A phenylalanine sits in the last strand of the target, a DUF5666 domain-containing protein from Pseudoalteromonas, and two loops of a nanobody meet over its ring.

Target sequence: MAIPGLIRNFESDTPLPANRFVAADIGDFMATNATGIQSPILGVTEQGTDKKLRVDVVMTQLAPIELGGDFAGGEYAVSDSEGRAIPLDPAAHTEDTEIHVAGKVLEKGDAGTIVDIHIAPFVIIK

Starting nanobody: EVQLVESGGGLVQAGGSLRLFCAASGFTGSAHLMAWLRQAPGKRREWVAMIDDEGDANYADSVKDRFTISRDNAKNTVSLQMNSLKPEDTAIYFCAAYIPDPYSPNYIHLHWGQGTQVTVSS

The two are predicted to dock like this:
Amino acid sequence: MAIPGLIRNFESDTPLPANRFVAADIGDFMATNATGIQSPILGVTEQGTDKKLRVDVVMTQLAPIELGGDFAGGEYAVSDSEGRAIPLDPAAHTEDTEIHVAGKVLEKGDAGTIVDIHIAPFVIIK
Amino acid sequence: EVQLVESGGGLVQAGGSLRLFCAASGFTGSAHLMAWLRQAPGKRREWVAMIDDEGDANYADSVKDRFTISRDNAKNTVSLQMNSLKPEDTAIYFCAAYIPDPYSPNYIHLHWGQGTQVTVSS
């Protein structure tokens, strides 16, 4: 039996697909597409935006995430340019930039598939 | 001050083995994640292996099944057993540690060691 995590409803200025990382946007309860490893991760979209640009975001525990790269299972995930999960690459640290880790992908998966992520955000800084 | 000290590098013939060690000190608690990266001459730095504080290890495809990462959380040490070494494994190997900020544990500080040279002759 799955224990539900925190899910909050947000608005977006643009359509957001299901099963993608999102970042907080400017404004109260606003969400926007996560665009890369420097995007602060709010959570994962459940069904994507409706016709009024409202979106439910899973913020804790487990969420199905679309993969943008191949995962071996047990790897930490960051966002690609489209809010899909890619494995953390420690060599991607350039200059004094923050890397926003969204959590850990629990199972093996190929790019383009949907697997569970354990949402546990942390920020790698220098 | 956090310090990372690598050791165990050297010259080895192709097909041989080496074990690298890294000790992290200057902080309380244990590192969230420890990793080995490498940089060959004229190439960009690439990751090799990483291991978190729960013992989950992951490897680059180029070293999978030949290298094994392990760590001792109590001592904040990490090692890399490198078997079946090839000339293309020649590089400076760097230890990295991801250390939680003592006041804001969702913030992780990345620290690097100075590197240790591994040379694999044909």
């Amino acid at each position: 039996m799955a224990i539900p995590g925190l899910i909050r409803n947000f608005e977006s200025d643009t359509p957001l697909p299901a099963n993608r990382f999102v970042a907080a946007d400017i404004g109260d309860f606003m969400a926007t597409n996560a665009t890369g490893i420097q995007s602060p991760i709010l959570g994962v979209t459940e069904q994507g935006t409706d016709k009024k640009l409202r979106v439910d975001v899973v913020m804790t525990q487990l969420a199905p995430i679309e993969l943008g790269g191949d995962f071996a299972g047990g790897e930490y995930a960051v966002s690609d340019s489209e809010g899909r999960a890619i494995p953390l690459d420690p060599a991607a640290h350039t200059e004094d930039t923050e890397i926003h880790v969204a959590g850990k992908v629990l199972e093996k998966g190929d790019a383009g598939t949907i697997v569970d992520i354990h949402i546990a955000p942390f920020v790698i800084i220098k | 001050e956090v310090q990372l000290v690598e050791s165990g590098g050297g010259l080895v013939q192709a097909g041989g083995s080496l074990r690298l060690f890294c000790a992290a000190s200057g902080f309380t608690g244990s590192a969230h994640l420890m990793a080995w990266l490498r940089q060959a001459p004229g190439k960009r730095r690439e990751w090799v292996a990483m291991i978190d504080d729960e013992g989950d290890a992951n490897y680059a495809d180029s070293v999978k099944d030949r290298f094994t990462i392990s760590r001792d959380n109590a001592k904040n040490t990490v090692s890399l057993q490198m078997n079946s070494l090839k000339p293309e494994d020649t590089a400076i190997y760097f230890c990295a540690a991801y250390i939680p900020d003592p006041y804001s544990p969702n913030y992780i500080h990345l620290h690097w060691g100075q590197g240790t040279q591994v040379t694999v002759s044909s």

Each chain is numbered sequentially, without an antibody numbering scheme. All structures and binding changes here are computational predictions, not measurements.

That phenylalanine, Phe122, touches the binder's His32 in CDR1 and Ile108 in CDR3. Beside it, CDR3 pairs with the target strand through backbone hydrogen bonds to Val123 and Ile125. In CDR2, Asp52, Glu54 and Asp56 form salt bridges with target Lys104, while framework residues Leu37 and Trp47 cover the target loop at Pro90.

## Trial 1: Ser104Arg

Ser104Arg, in CDR3, gives a predicted gain over the start and becomes the running best. Serine has no lasting target contact, and arginine only grazes target Ile125. Nearby, however, binder Asn106 now rests against target Phe122, and binder His109 hydrogen-bonds to the backbone of target Lys126. The benefit may be indirect, arising from how the loop settles.

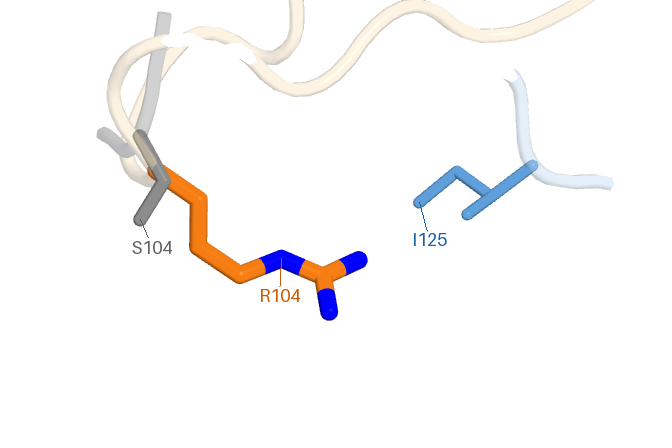
Ser104Arg beside target Ile125, with the old side chain in gray, the new one in orange and the target in blue. Here and below, any dashes link polar atoms that lie close in one sampled model; the text goes by what most predictions agree on, which may be fewer bonds.

## Trial 2: Asp56Met

With Asp56Met in CDR2, predicted binding is unchanged, and aspartate stays. The uncharged methionine gives up the salt bridge to target Lys104 and merely brushes Gly73 and Gly74. Binder Glu54 also loses its bridge, and binder Asp52 its packing against target Tyr76. The acidic cluster appears to have charge to spare.

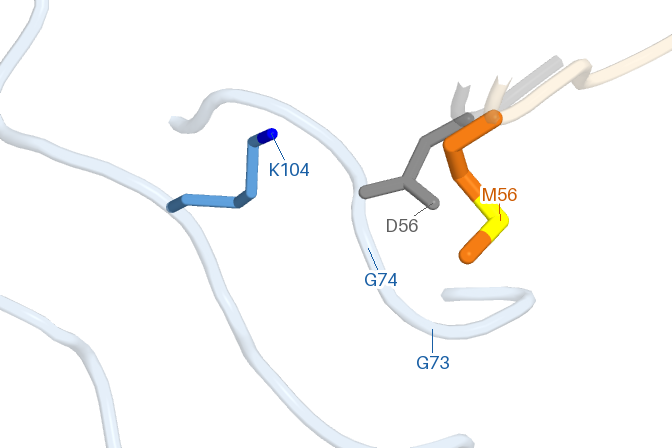
Asp56Met with target Gly73, Gly74 and Lys104.

## Trial 3: Tyr98Phe

Tyr98Phe, in CDR3, performs about as well as the running best in silico and is not kept. Without its hydroxyl, the ring still meets target Ile124 and adds Pro90. Meanwhile, binder Asp52 slips off target Tyr76 and binder Glu54 loses its salt bridge, so the changes may offset one another.

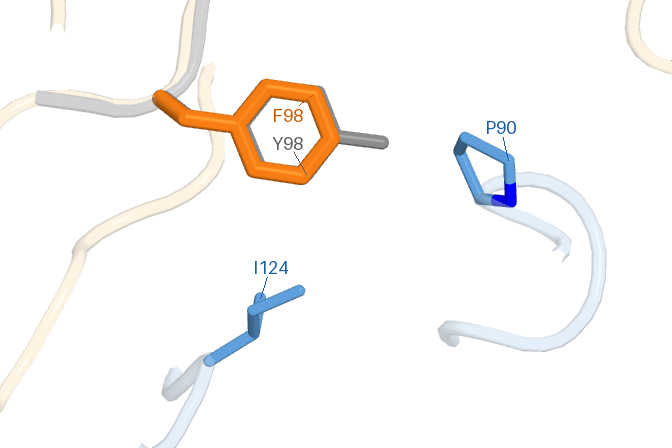
Tyr98Phe with target Pro90 and Ile124.

## Trial 4: Tyr98Trp

Tyr98Trp is predicted to bind worse, so tyrosine remains. Like phenylalanine, tryptophan touches target Pro90 as well as Ile124, and binder Asp52 again loses its packing on target Tyr76. These contacts do not explain the different outcome, though the larger indole may fit the space less comfortably.

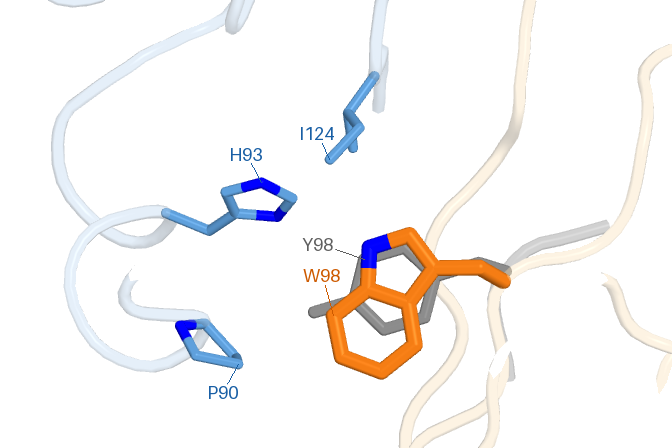
Tyr98Trp with target Pro90, His93 and Ile124.

## Trial 5: Asn58Lys

Asn58Lys, in CDR2, brings a predicted loss and is set aside. Lysine keeps the contact with target Glu75 and adds a hydrogen bond to the backbone of Gly73. However, binder Glu54 and Asp56 lose their bridges to target Lys104, and binder Asp52 its packing on target Tyr76. Asp56Met tolerates the same losses, so the cost may lie in placing a positive charge near the target's lysine.

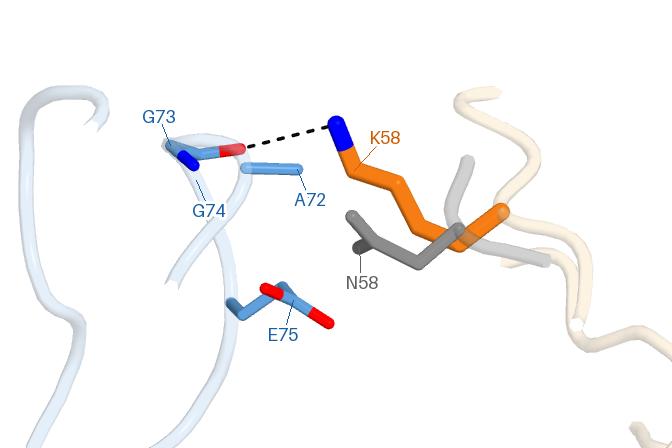
Asn58Lys with target Ala72, Gly73, Gly74 and Glu75.

## Trial 6: Leu110Glu

Leu110Glu, in CDR3, improves predicted binding and is carried forward. Leucine leans on target His93, whereas glutamate lies along target Lys126 and forms a salt bridge with it. The backbone hydrogen bond to target Ile125 survives, although binder His109 loses its bond to the Lys126 backbone. Pairing opposite charges at the end of the strand probably accounts for the gain.

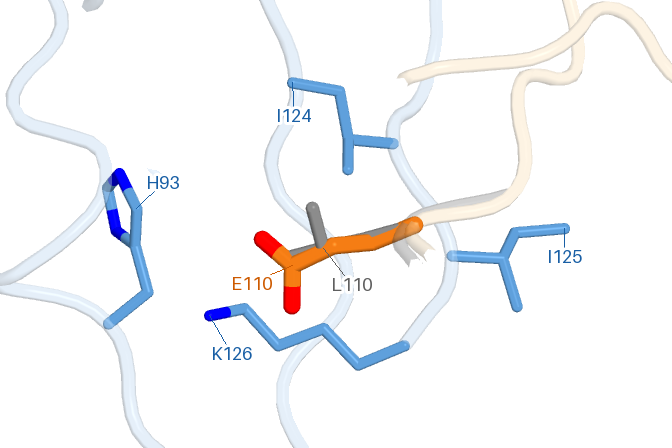
Leu110Glu with target His93, Ile124, Ile125 and Lys126.

## Trial 7: His32Phe

His32Phe, in CDR1, outperforms the running best in silico and is retained. Histidine touches only target Phe122, while phenylalanine also reaches Tyr76. A less polar ring plausibly suits this aromatic patch, since it has no nitrogens that must shed water on burial.

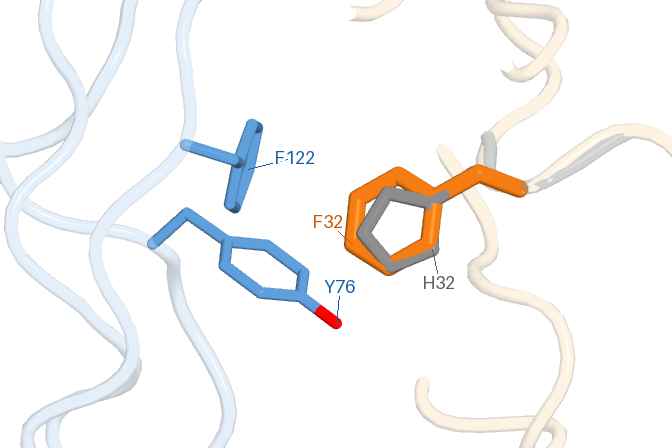
His32Phe with target Tyr76 and Phe122.

## Trial 8: Glu110Leu

The reversion Glu110Leu reduces predicted binding, so glutamate stays. Leucine recovers the contact with target His93 and keeps the backbone bond to Ile125, but forfeits the packing and salt bridge with Lys126. The charge pair seems to remain valuable with Phe32 in the binder.

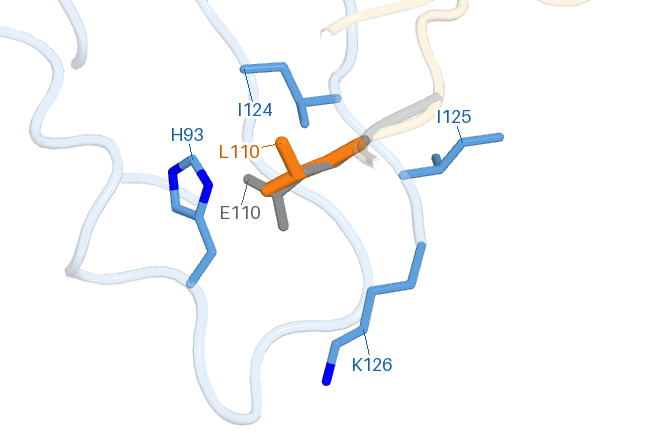
Glu110Leu with target His93, Ile124, Ile125 and Lys126.

## Trial 9: Asn106Leu and Ile108Tyr

Together, the CDR3 mutations Asn106Leu and Ile108Tyr yield a predicted gain, and both enter the running best. Each position still touches target Phe122 and keeps its backbone pairing with the strand. Elsewhere, binder Asn58 gains a hydrogen bond to the backbone of target Gly74, binder Phe32 and Asp52 stop packing against target Tyr76, and binder Glu54 loses its salt bridge. A nonpolar leucine and a broad tyrosine ring may enclose Phe122 better, but neither mutation can be credited alone.

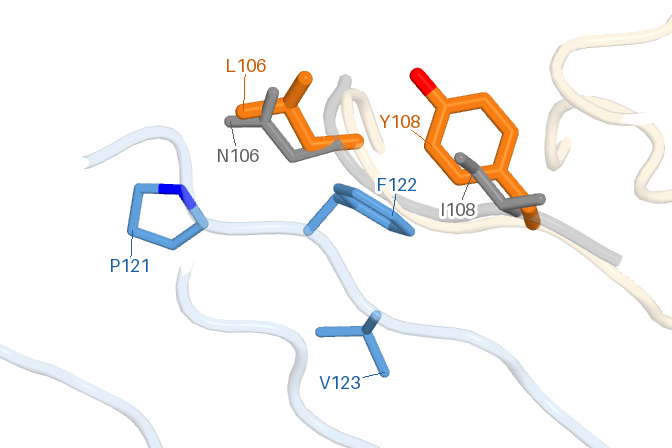
Asn106Leu and Ile108Tyr with target Pro121, Phe122 and Val123.

## Trial 10: Tyr107Val

Tyr107Val, in CDR3, makes no appreciable difference to predicted binding and is not adopted. Tyrosine spans target Val123 and Ile125, while the shorter valine reaches only Ile125. Either the Val123 contact adds little, or valine's preference for strand conformations compensates for its loss.

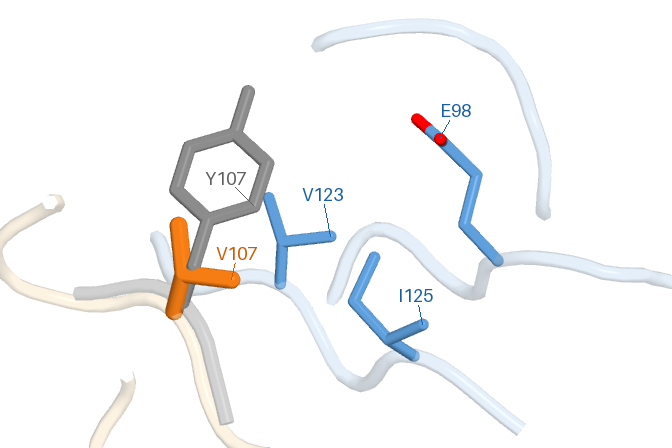
Tyr107Val with target Glu98, Val123 and Ile125.

## Trial 11: Tyr108Phe

Predicted binding holds steady with Tyr108Phe, and the running best keeps its tyrosine. Either CDR3 residue rests on target Phe122 and forms backbone hydrogen bonds with Val123 and Ile125. The hydroxyl therefore appears dispensable.

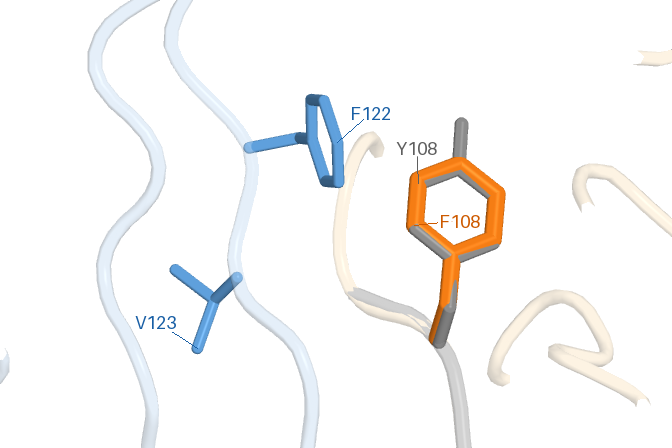
Tyr108Phe with target Phe122 and Val123.

## Trial 12: Leu33Met

Leu33Met, in CDR1, is neutral in silico and is left behind. Leucine contacts target Tyr76 and Phe122, whereas methionine retains only Tyr76. Binder Trp47 picks up a contact with target Asp89. Exchanging these hydrophobic side chains seems to redistribute the packing without improving it.

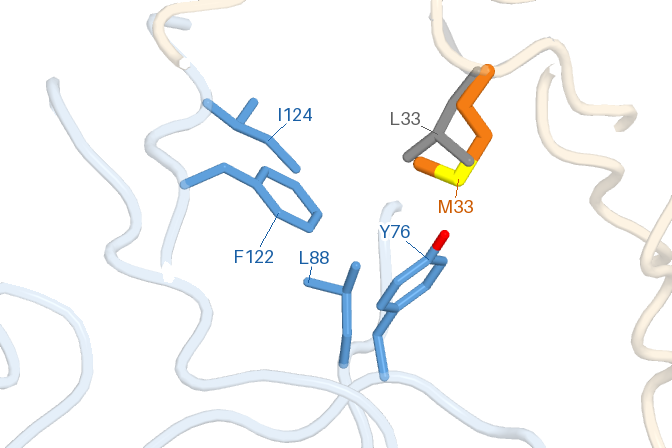
Leu33Met with target Tyr76, Leu88, Phe122 and Ile124.

## Trial 13: Glu110Ile

Glu110Ile underperforms the running best in silico and is dropped. Isoleucine keeps the backbone bond to target Ile125 and nestles against His93 and Ile124, but loses Lys126. Binder Phe32 and Asp52 regain their packing on target Tyr76, and the hydrogen bond from binder Asn58 shifts from target Gly74 to Gly73. As with leucine, nonpolar contact apparently cannot replace the salt bridge.

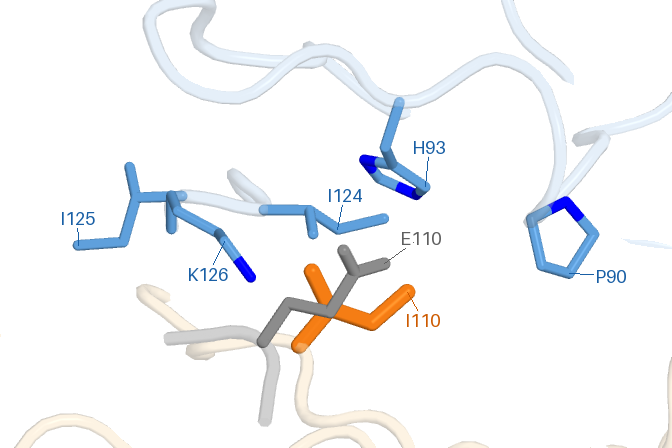
Glu110Ile with target Pro90, His93, Ile124, Ile125 and Lys126.

## Trial 14: Phe32Tyr

Phe32Tyr is predicted to bind about as well as the running best, which keeps phenylalanine. Either CDR1 ring lies against target Phe122, suggesting room for a hydroxyl. Binder Trp47 gains a contact with target Glu75, while binder Asp52 loses a hydrogen bond to target Tyr76 and binder Asp56 its bridge to target Lys104.

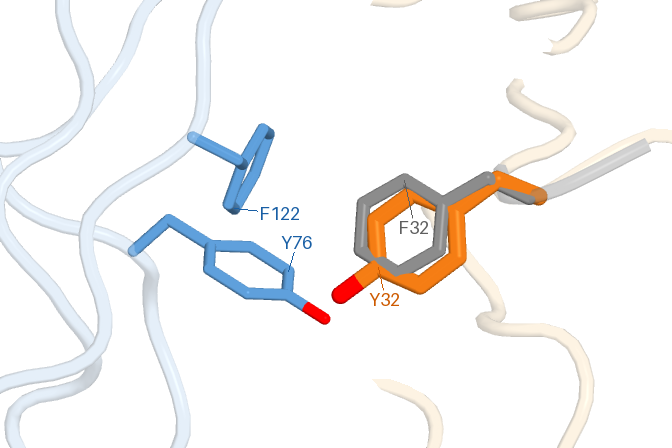
Phe32Tyr with target Tyr76 and Phe122.

## Trial 15: Leu106Phe

Leu106Phe, in CDR3, produces neither a predicted gain nor a loss, so leucine remains. Both residues touch target Phe122 and make a backbone hydrogen bond with Val123. An aromatic ring seems to add nothing to the nonpolar surface that leucine supplies.

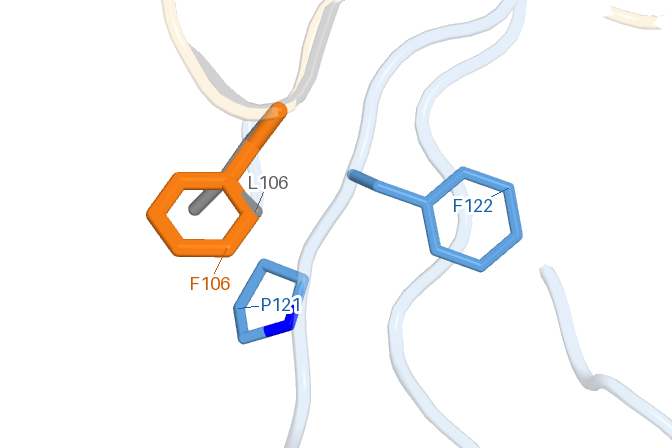
Leu106Phe with target Pro121 and Phe122.

## Trial 16: Asp56Gln

Asp56Gln leaves predicted binding essentially unchanged and is not carried forward. The salt bridge to target Lys104 gives way to glancing contact with that lysine and Gly74. This agrees with the methionine trial: the charge at this CDR2 position appears optional.

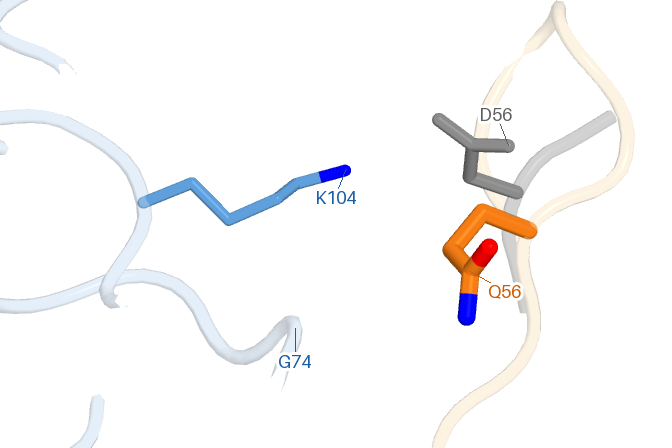
Asp56Gln with target Gly74 and Lys104.

## Trial 17: Tyr107Phe

Tyr107Phe comes out level with the running best in silico, and tyrosine stays. Both rings lie across target Val123 and Ile125, nonpolar side chains that offer a hydroxyl no hydrogen bond, which may explain why it is not missed.

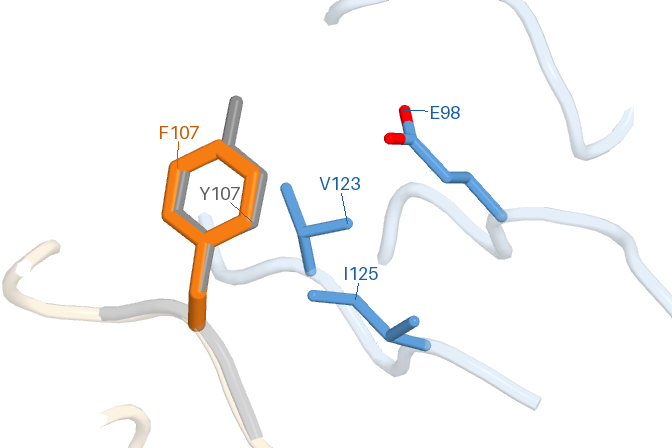
Tyr107Phe with target Glu98, Val123 and Ile125.

## The resulting design

The overall best carries His32Phe, Ser104Arg, Asn106Leu, Ile108Tyr and Leu110Glu. It is predicted to bind far better than the start, and its interface is modelled with confidence.

Final nanobody: EVQLVESGGGLVQAGGSLRLFCAASGFTGSAFLMAWLRQAPGKRREWVAMIDDEGDANYADSVKDRFTISRDNAKNTVSLQMNSLKPEDTAIYFCAAYIPDPYRPLYYHEHWGQGTQVTVSS

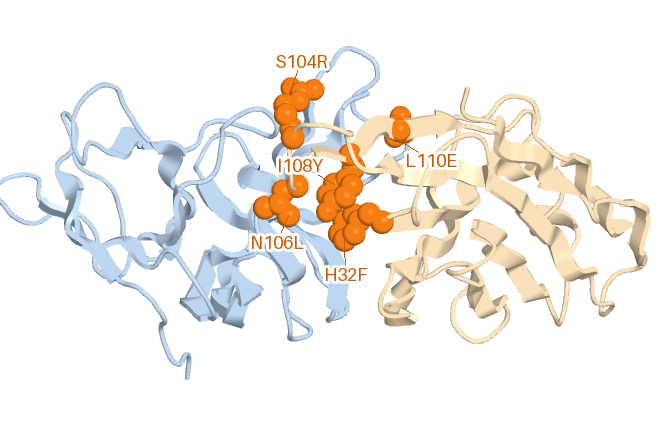
The whole final complex, with the target in pale blue, the binder in pale orange and the side chains that differ from the start as orange spheres.

## What the target wants

The predictions favor a CDR3 that runs along the target's last strand, with the backbone at binder positions 106, 108 and 110 bonded to target Val123 and Ile125. At binder position 110 they prefer glutamate, which pairs with target Lys126. Arginine is favored over serine at binder position 104, despite little direct contact.

Around target Phe122, the preference is for aromatic and nonpolar cover: phenylalanine or tyrosine at binder position 32, leucine or methionine at 33, and leucine or phenylalanine at 106 combined with tyrosine or phenylalanine at 108. Binder Leu37, Trp47 and Met50 cover target Pro90, and binder Asp52 pairs with target Lys104, though no trial tests these residues. Binder positions 56 and 107 tolerate every substitution tried.

The binder changes to avoid, on these predictions, are leucine or isoleucine at 110, the bulk of tryptophan at 98, and lysine at 58, beside the acidic residues that face the target's own lysine.